Nanobody variants against a GIY-YIG domain-containing protein

The nanobody covered a surface of the target, a GIY-YIG domain-containing protein from the Patescibacteria group, made of a beta strand and the helices on either side. The strand offered backbone groups for hydrogen bonding, a lysine, and a run of aliphatic and aromatic side chains. Every structure and every verdict on binding here came from computation, not from experiment.

Target sequence: MFYVYALISLKNKRLYIGYTNDLRRRVKEHNTNGSIYTSKNKPYKLIYYEAFIEKLDATKQEKFYKSGYGREVLNGKIENSLRNLRA

Starting nanobody sequence: EVKLVESGGGLVQPGGSLRLSCAASGFTFSSASLAWYRQTPGKQRDLVADIDYGGNPIYGDSVKGRFTISRDNTKNTVYLQMNSLKPEDTAVYYCTAMEMRGGVLHGGRNSWGQGTQVTVSS

Computed backbone of the complex, before any changes:
């Protein structure tokens, strides 16, 4: 399985969008010193993922959620999670 | 439906230890992250510790190295071991849960227990 996922920083409340084939390991890496992009705003909480059988479907969706419009679509899907965690 | 019951609070001297427990029911415990928050009167609830469904812990800066969160999925219980307690740790401690369902995080700050008082004073 290939995953597109959203993390929220509990420090600055911003989203990080990523792709992985091992979701549990990748979330752990974001909460340790294992990722240069996320290390300064840890800790992170997993709030959303999509699972794909095919890698290309997952990478296409990751690109979409990283676009301006795609981010608005994602925000709509997780609006309650964002509200509860940003309060 | 969701039920969270905190226990283990009490009065302790500075430098002492306490172990809090939170017994949970009404959701799939093994697919949930559990968290401890604390609140003093007139202030917002602060994150103390979070443990995800895979057992990966997260700690608030003020408790790192002193507190340990753990979970027992066979007993549907999350624990907070609190060592080297300070007067600043005095608060009501709350347990909360968030469940992953269909790839979306549910629950959270609207699924709280009643709280357990921890008082650290000389």
């Amino acid at each position: 399985m290939f995953y597109v996922y959203a993390l929220i920083s509990l420090k600055n409340k911003r989203l990080y969008i990523g792709y992985t084939n091992d979701l549990r390991r990748r979330v752990k890496e974001h909460n340790t010193n294992g990722s240069i992009y996320t290390s300064k705003n840890k800790p992170y909480k997993l709030i959303y993922y999509e699972a794909f059988i095919e890698k290309l479907d997952a990478t296409k969706q990751e690109k979409f959620y990283k676009s301006g419009y795609g981010r608005e679509v994602l925000n709509g899907k997780i609006e309650n999670s964002l509200r509860n965690l940003r309060a | 439906e969701v039920k969270l019951v905190e226990s283990g609070g009490g009065l302790v001297q500075p430098g002492g230890s306490l172990r809090l427990s939170c017994a949970a029911s009404g959701f799939t415990f093994s697919s949930a992250s559990l968290a401890w928050y604390r609140q003093t009167p007139g202030k917002q609830r602060d994150l103390v510790a979070d443990i995800d469904y895979g057992g990966n812990p997260i700690y608030g800066d003020s408790v790192k190295g002193r507190f340990t969160i753990s979970r027992d999925n066979t007993k549907n219980t999350v624990y907070l071991q609190m060592n080297s307690l300070k007067p600043e740790d005095t608060a009501v401690y709350y347990c909360t849960a968030m469940e992953m369902r269909g790839g979306v995080l549910h629950g959270g700050r609207n699924s709280w227990g009643q709280g357990t008082q921890v008082t650290v004073s000389s």

Positions were numbered sequentially along each chain, not by an antibody scheme, and residues belong to the nanobody unless marked as the target's. In the starting model, CDR3 lay along the strand, with G103 and L105 hydrogen-bonded backbone to backbone with target Y49 and I47. M98, M100 and V104 added nonpolar contacts, while S33 in CDR1 and D50 in CDR2 held target K45. Each mutant was made from the best design so far, called the parent, and compared with it.

1. Swapping M to W at position 98 in CDR3 gave a mutant that ranked lower. M98 had rested against target L85, whereas the mutant could not be placed with confidence. A rigid indole may fit this spot less well than a slender, flexible methionine.

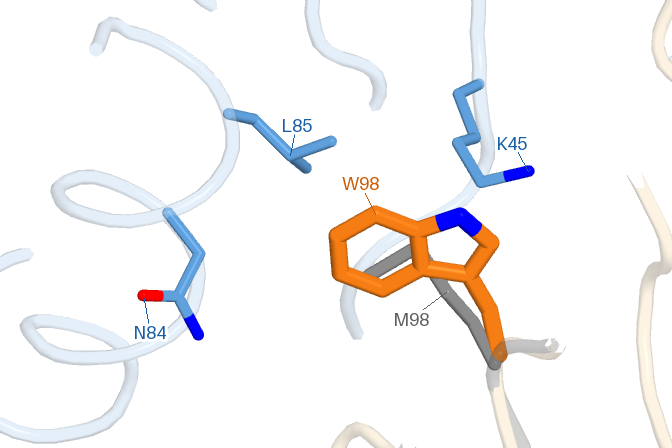
M to W at position 98, laid onto the parent's pose near target K45, N84 and L85, with the old side chain gray, the new one orange and target residues blue. Only one of the repeated predictions is pictured each time, with dashes for its possible hydrogen bonds; the description keeps to bonds found in a majority of the models.

2. The swap of V to G at position 104 in CDR3 was predicted to be harmful. The valine had lain against target Y48, and no reliable arrangement emerged without it. Glycine probably both gave up that nonpolar contact and loosened the segment that paired with the target strand.

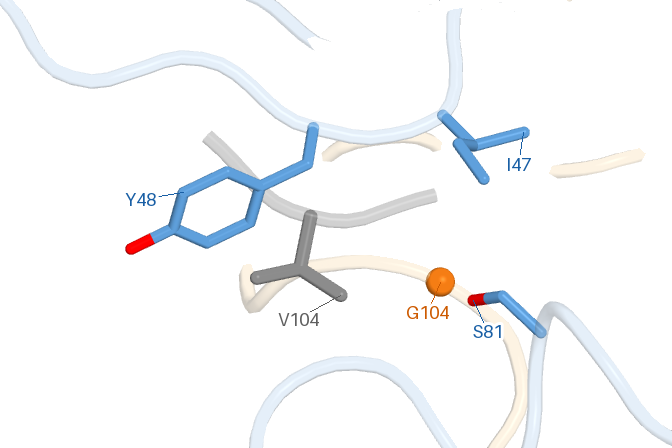
V to G at position 104, overlaid on the parent's pose beside target I47, Y48 and S81.

3. A mutant with S to R at position 33, Y to R at 53 and R to M at 109 was disfavored by the calculation. S33 had hydrogen-bonded to target K45, Y53 had grazed target L23, R24 and L46, and R109 had bonded to the backbone of target N84 and A87. Arginines near target K45 and R24 might be repelled, but the new pose was uncertain and no swap was isolated.

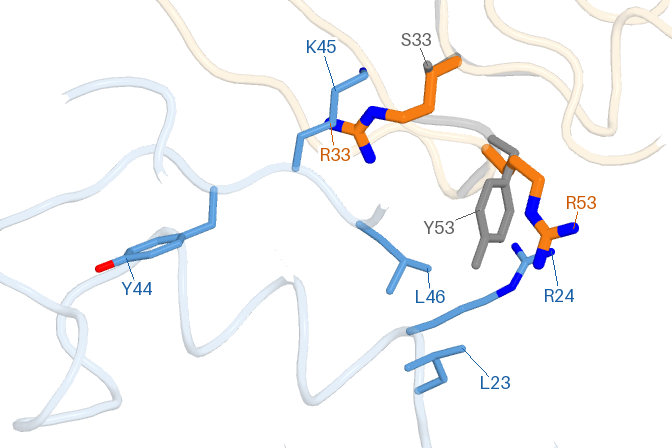
S to R at position 33 and Y to R at 53, on the parent's pose near target R24, K45 and L46.

4. Combining G to L at position 54, M to I at 98 and L to V at 105 was expected to give a weaker binder. G54 in CDR2 had only brushed target R24, M98 had met target L85, and L105 had nestled against target K45 and I47. Without a dependable model of the complex, the loss could not be assigned to one swap.

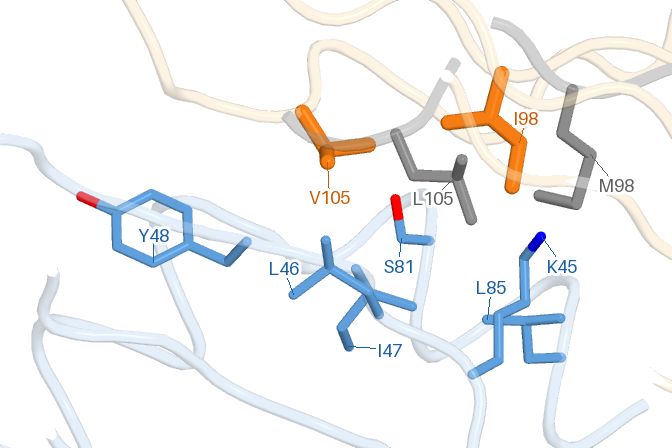
L to V at position 105 and M to I at 98, with target K45, I47, S81 and L85.

5. With Y to F at position 53, N to V at 56 and V to I at 104, the nanobody was predicted to bind more tightly. In CDR2, glancing contacts gave way to packing of F53 on target L46 and V56 on target K28. I104 kept target Y48 and also reached target I78, and R109 no longer sat near the like charge of target K13. Broader nonpolar contact plausibly explained the gain, and all three swaps were carried forward.

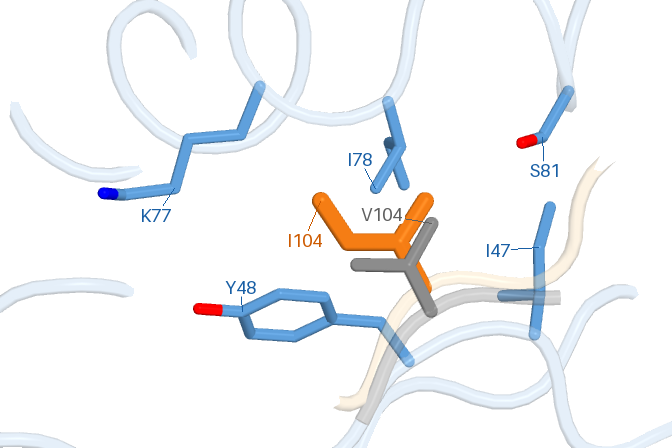
V to I at position 104, with target Y48, K77 and I78.

6. Swapping Y to R at position 59, G to R at 103 and G to P at 108 produced a mutant that ranked far lower. Of the replaced residues, only G103 had engaged the target steadily, through its backbone bond to target Y49. Either CDR3 swap might have distorted the loop, although the mutant's placement was too doubtful to tell.

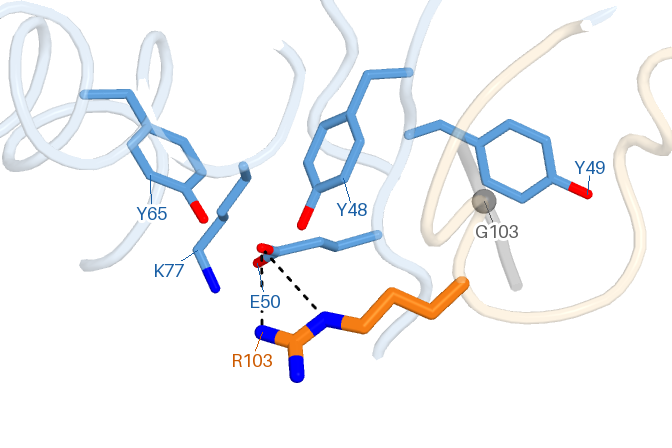
G to R at position 103, with target Y48, Y49 and E50.

7. The calculation strongly disfavored M to S at position 98 together with M to V at 100 and I to Y at 104. These CDR3 side chains had covered target L85, L46, Y49, Y48 and I78. No trustworthy pose resulted, but shortening both methionines while adding a bulky ring probably spoiled the nonpolar fit.

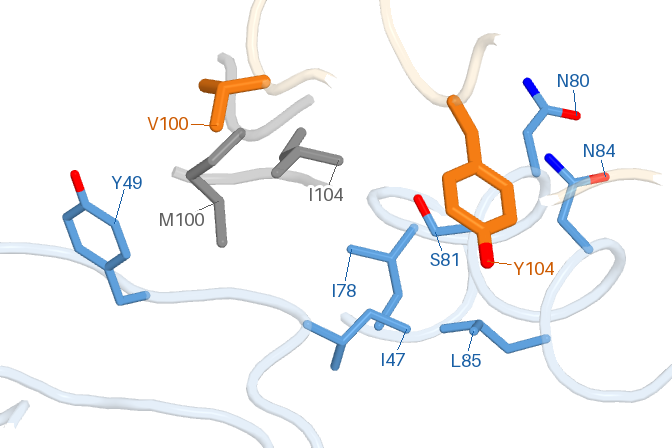
I to Y at position 104 and M to V at 100, on the parent's pose near target I47, Y49 and I78.

8. A mutant carrying G to V at position 103, H to Q at 106 and R to H at 109 was predicted to bind much more weakly. G103 had paired with target Y49 and R109 had leaned on target N84, while H106 had no lasting contact. The new complex was unresolved. As in mutant 6, losing G103 was a possible but unproven cause.

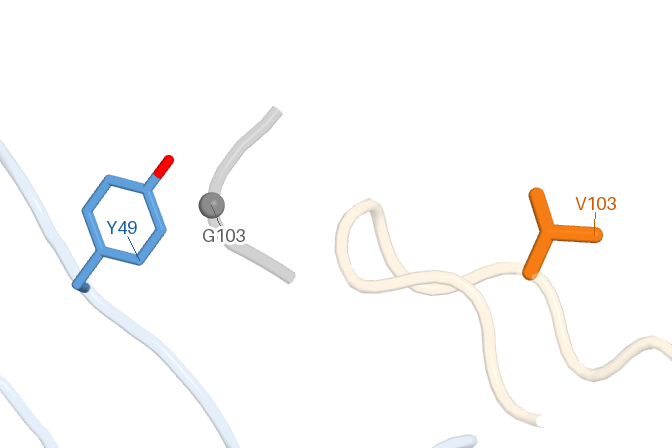
G to V at position 103, overlaid on the parent's pose beside target Y49.

9. Together, G to R at position 103, L to F at 105 and R to W at 109 were predicted to be very harmful. The swaps enlarged both residues that paired with the target strand and replaced the arginine touching target N84. Crowding of that pairing seemed possible, though no firm model was available to show it.

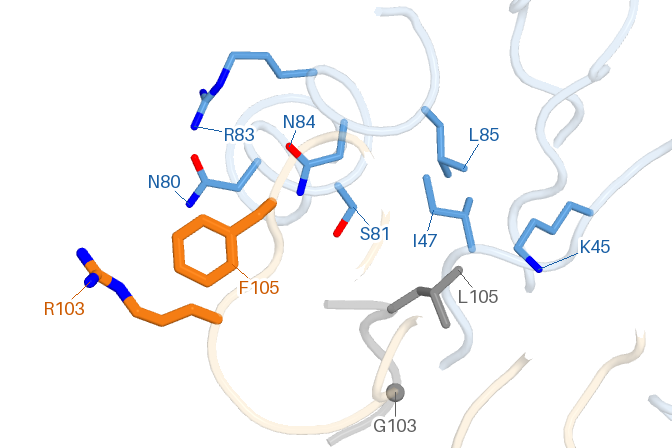
L to F at position 105 and G to R at 103, on the parent's pose near target K45, I47 and S81.

10. The single swap of G to L at position 107 in CDR3 ranked far lower. The backbone of G107 had hydrogen-bonded to target N84, and the leucine mutant found no convincing position on the target. The loop may have needed a backbone shape here that leucine adopted less readily.

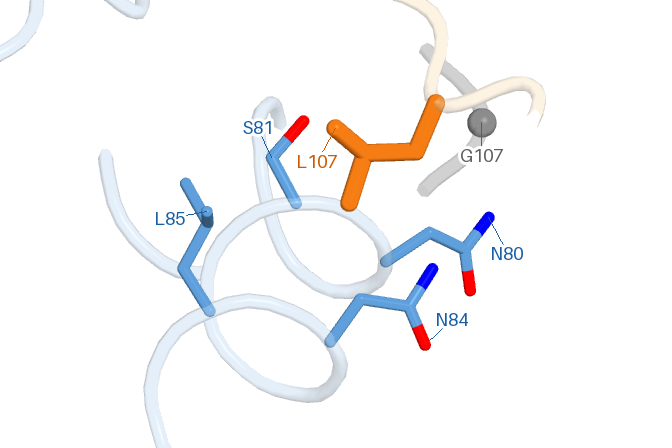
G to L at position 107, with target N80, S81, N84 and L85.

11. A smaller swap, G to A at position 107, was expected to make a weaker binder. The pose was again uncertain, leaving the fate of the bond to target N84 unknown. The penalty was milder than for leucine, but a cost for even a methyl group suggested that backbone preference mattered alongside size.

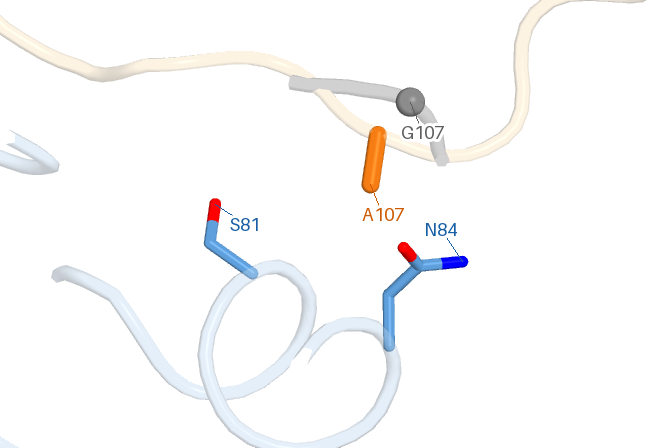
G to A at position 107, with target S81 and N84.

12. With G to L at position 54 alone, the nanobody was predicted to bind much more tightly. L54 retained the parent's backbone hydrogen bond to target R24 and added packing against target L23 and R24, while F53 gained contact with target Y49. Leucine apparently covered helix surface that glycine had left bare. This mutant became the parent, and it hinted that the CDR3 swaps had caused the loss in mutant 4, although the backgrounds differed.

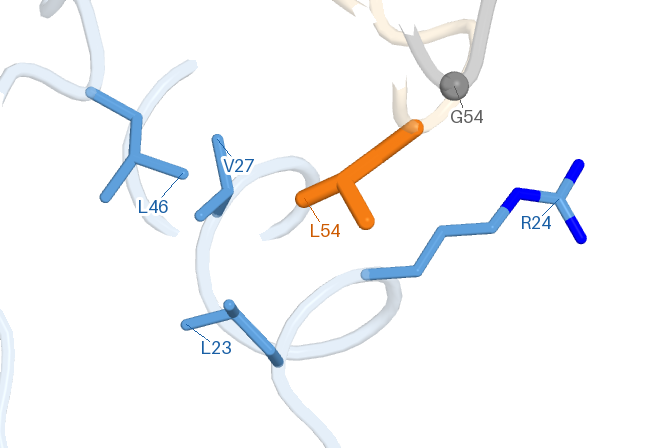
G to L at position 54, with target L23, R24, V27 and L46.

13. Swapping D to F at position 52 in CDR2 was strongly disfavored by the calculation. The ring pressed against target V27 and L46, which the aspartate had only skimmed, and I58 traded contact with target K45 for target N31. These contacts did not readily explain so large a loss.

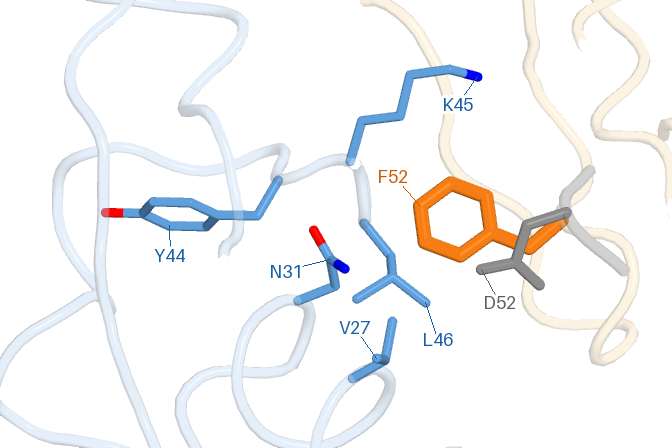
D to F at position 52, with target V27, N31, K45 and L46.

14. A mutant with I to V at position 104, L to V at 105 and N to V at 110 was expected to be a much weaker binder. The nanobody shifted: V104 had no stable contact, and V105 met target K77 in place of target K45, I47 and S81. M100 moved from target Y49 to I47, and I58 left target L10. A new contact between V110 and target N84 seemingly could not offset the lost strand pairing at 105.

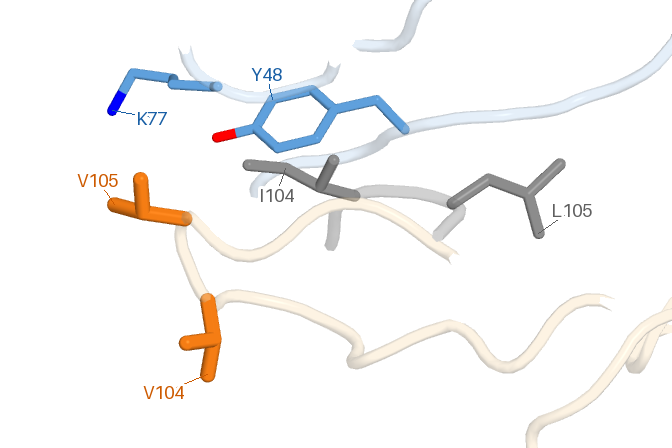
L to V at position 105 and I to V at 104, with the parent laid onto the new pose near target Y48 and K77.

15. The combination of I to V at position 104, G to P at 107 and G to L at 108 ranked higher. V104 touched target Y48 and I78 just as isoleucine had, and position 108 still lacked a steady contact. P107 settled against target N84, which glycine had only grazed in this parent. Unlike leucine or alanine, proline may have fixed a suitable bend, though it was not tested alone. All three swaps were kept.

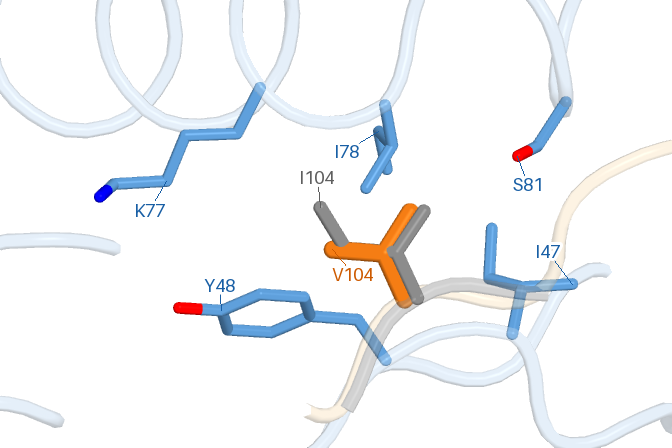
I to V at position 104, with target I47, Y48 and I78.

16. The swap of M to V at position 100 in CDR3 was predicted to be very harmful. Methionine had spanned target L46 and Y49, whereas valine made only faint contact with the latter. The short, branched side chain probably lacked the reach for this nonpolar patch.

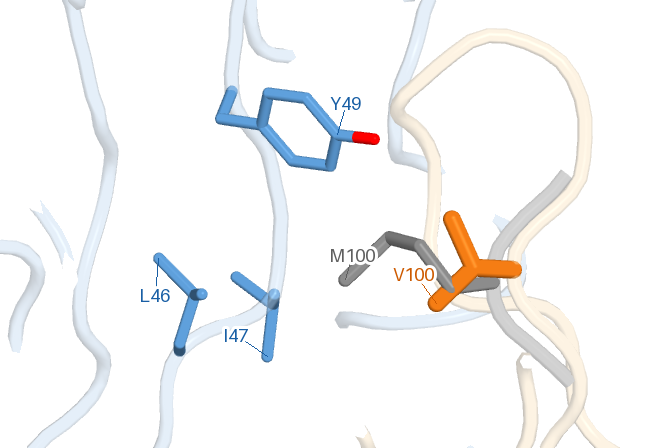
M to V at position 100, with target L46, I47 and Y49.

17. With A to G at position 32, D to N at 52 and L to V at 105, the mutant ranked far lower. Position 32 in CDR1 still had no steady contact, and N52 skimmed target V27 and L46 as before. V105 kept its backbone bonds and its packing on target I47 but lost target K45, and I58 lost target L10. Shortening L105 was a plausible contributor, although the other swaps could not be excluded.

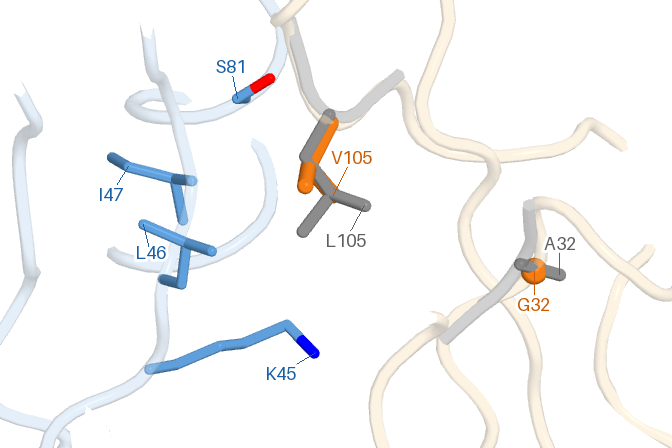
L to V at position 105 and A to G at 32, with target K45, I47 and S81.

Mutant 15 was the best design overall. It ranked far higher than the start, and its interface was predicted with moderate confidence. It differed from the start by F53, L54, V56, P107 and L108, position 104 having returned to valine.

Final nanobody sequence: EVKLVESGGGLVQPGGSLRLSCAASGFTFSSASLAWYRQTPGKQRDLVADIDFLGVPIYGDSVKGRFTISRDNTKNTVYLQMNSLKPEDTAVYYCTAMEMRGGVLHPLRNSWGQGTQVTVSS

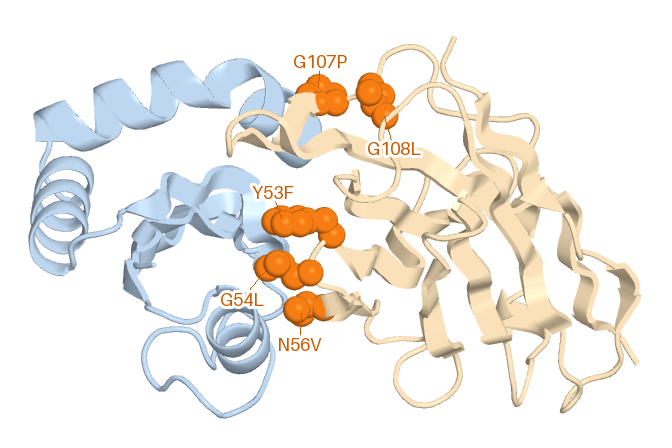
The final complex, with the target pale blue, the nanobody pale orange and side chains that differ from the start as orange spheres.

For this target, the predictions favored a CDR3 that paired with the strand through G103 and L105 and surrounded that pairing with nonpolar side chains. The preferred set was a long methionine at 100 across target L46 and Y49, methionine at 98 on target L85, valine or isoleucine at 104 on target Y48 and I78, and proline or glycine at 107 beside target N84. In CDR2, leucine at 54 against target L23 and R24 gave the clearest single gain, with F53, V56 and I58 extending the nonpolar surface. S33 and D50 supplied a hydrogen bond and a salt bridge to target K45, though neither was tested alone.

The predictions argued against tryptophan at 98, phenylalanine at 52, valine at 100, glycine at 104, and leucine or alanine at 107. Every mutant that replaced G103 or L105 also ranked lower, always with other swaps present, so the calculations favored leaving both in place.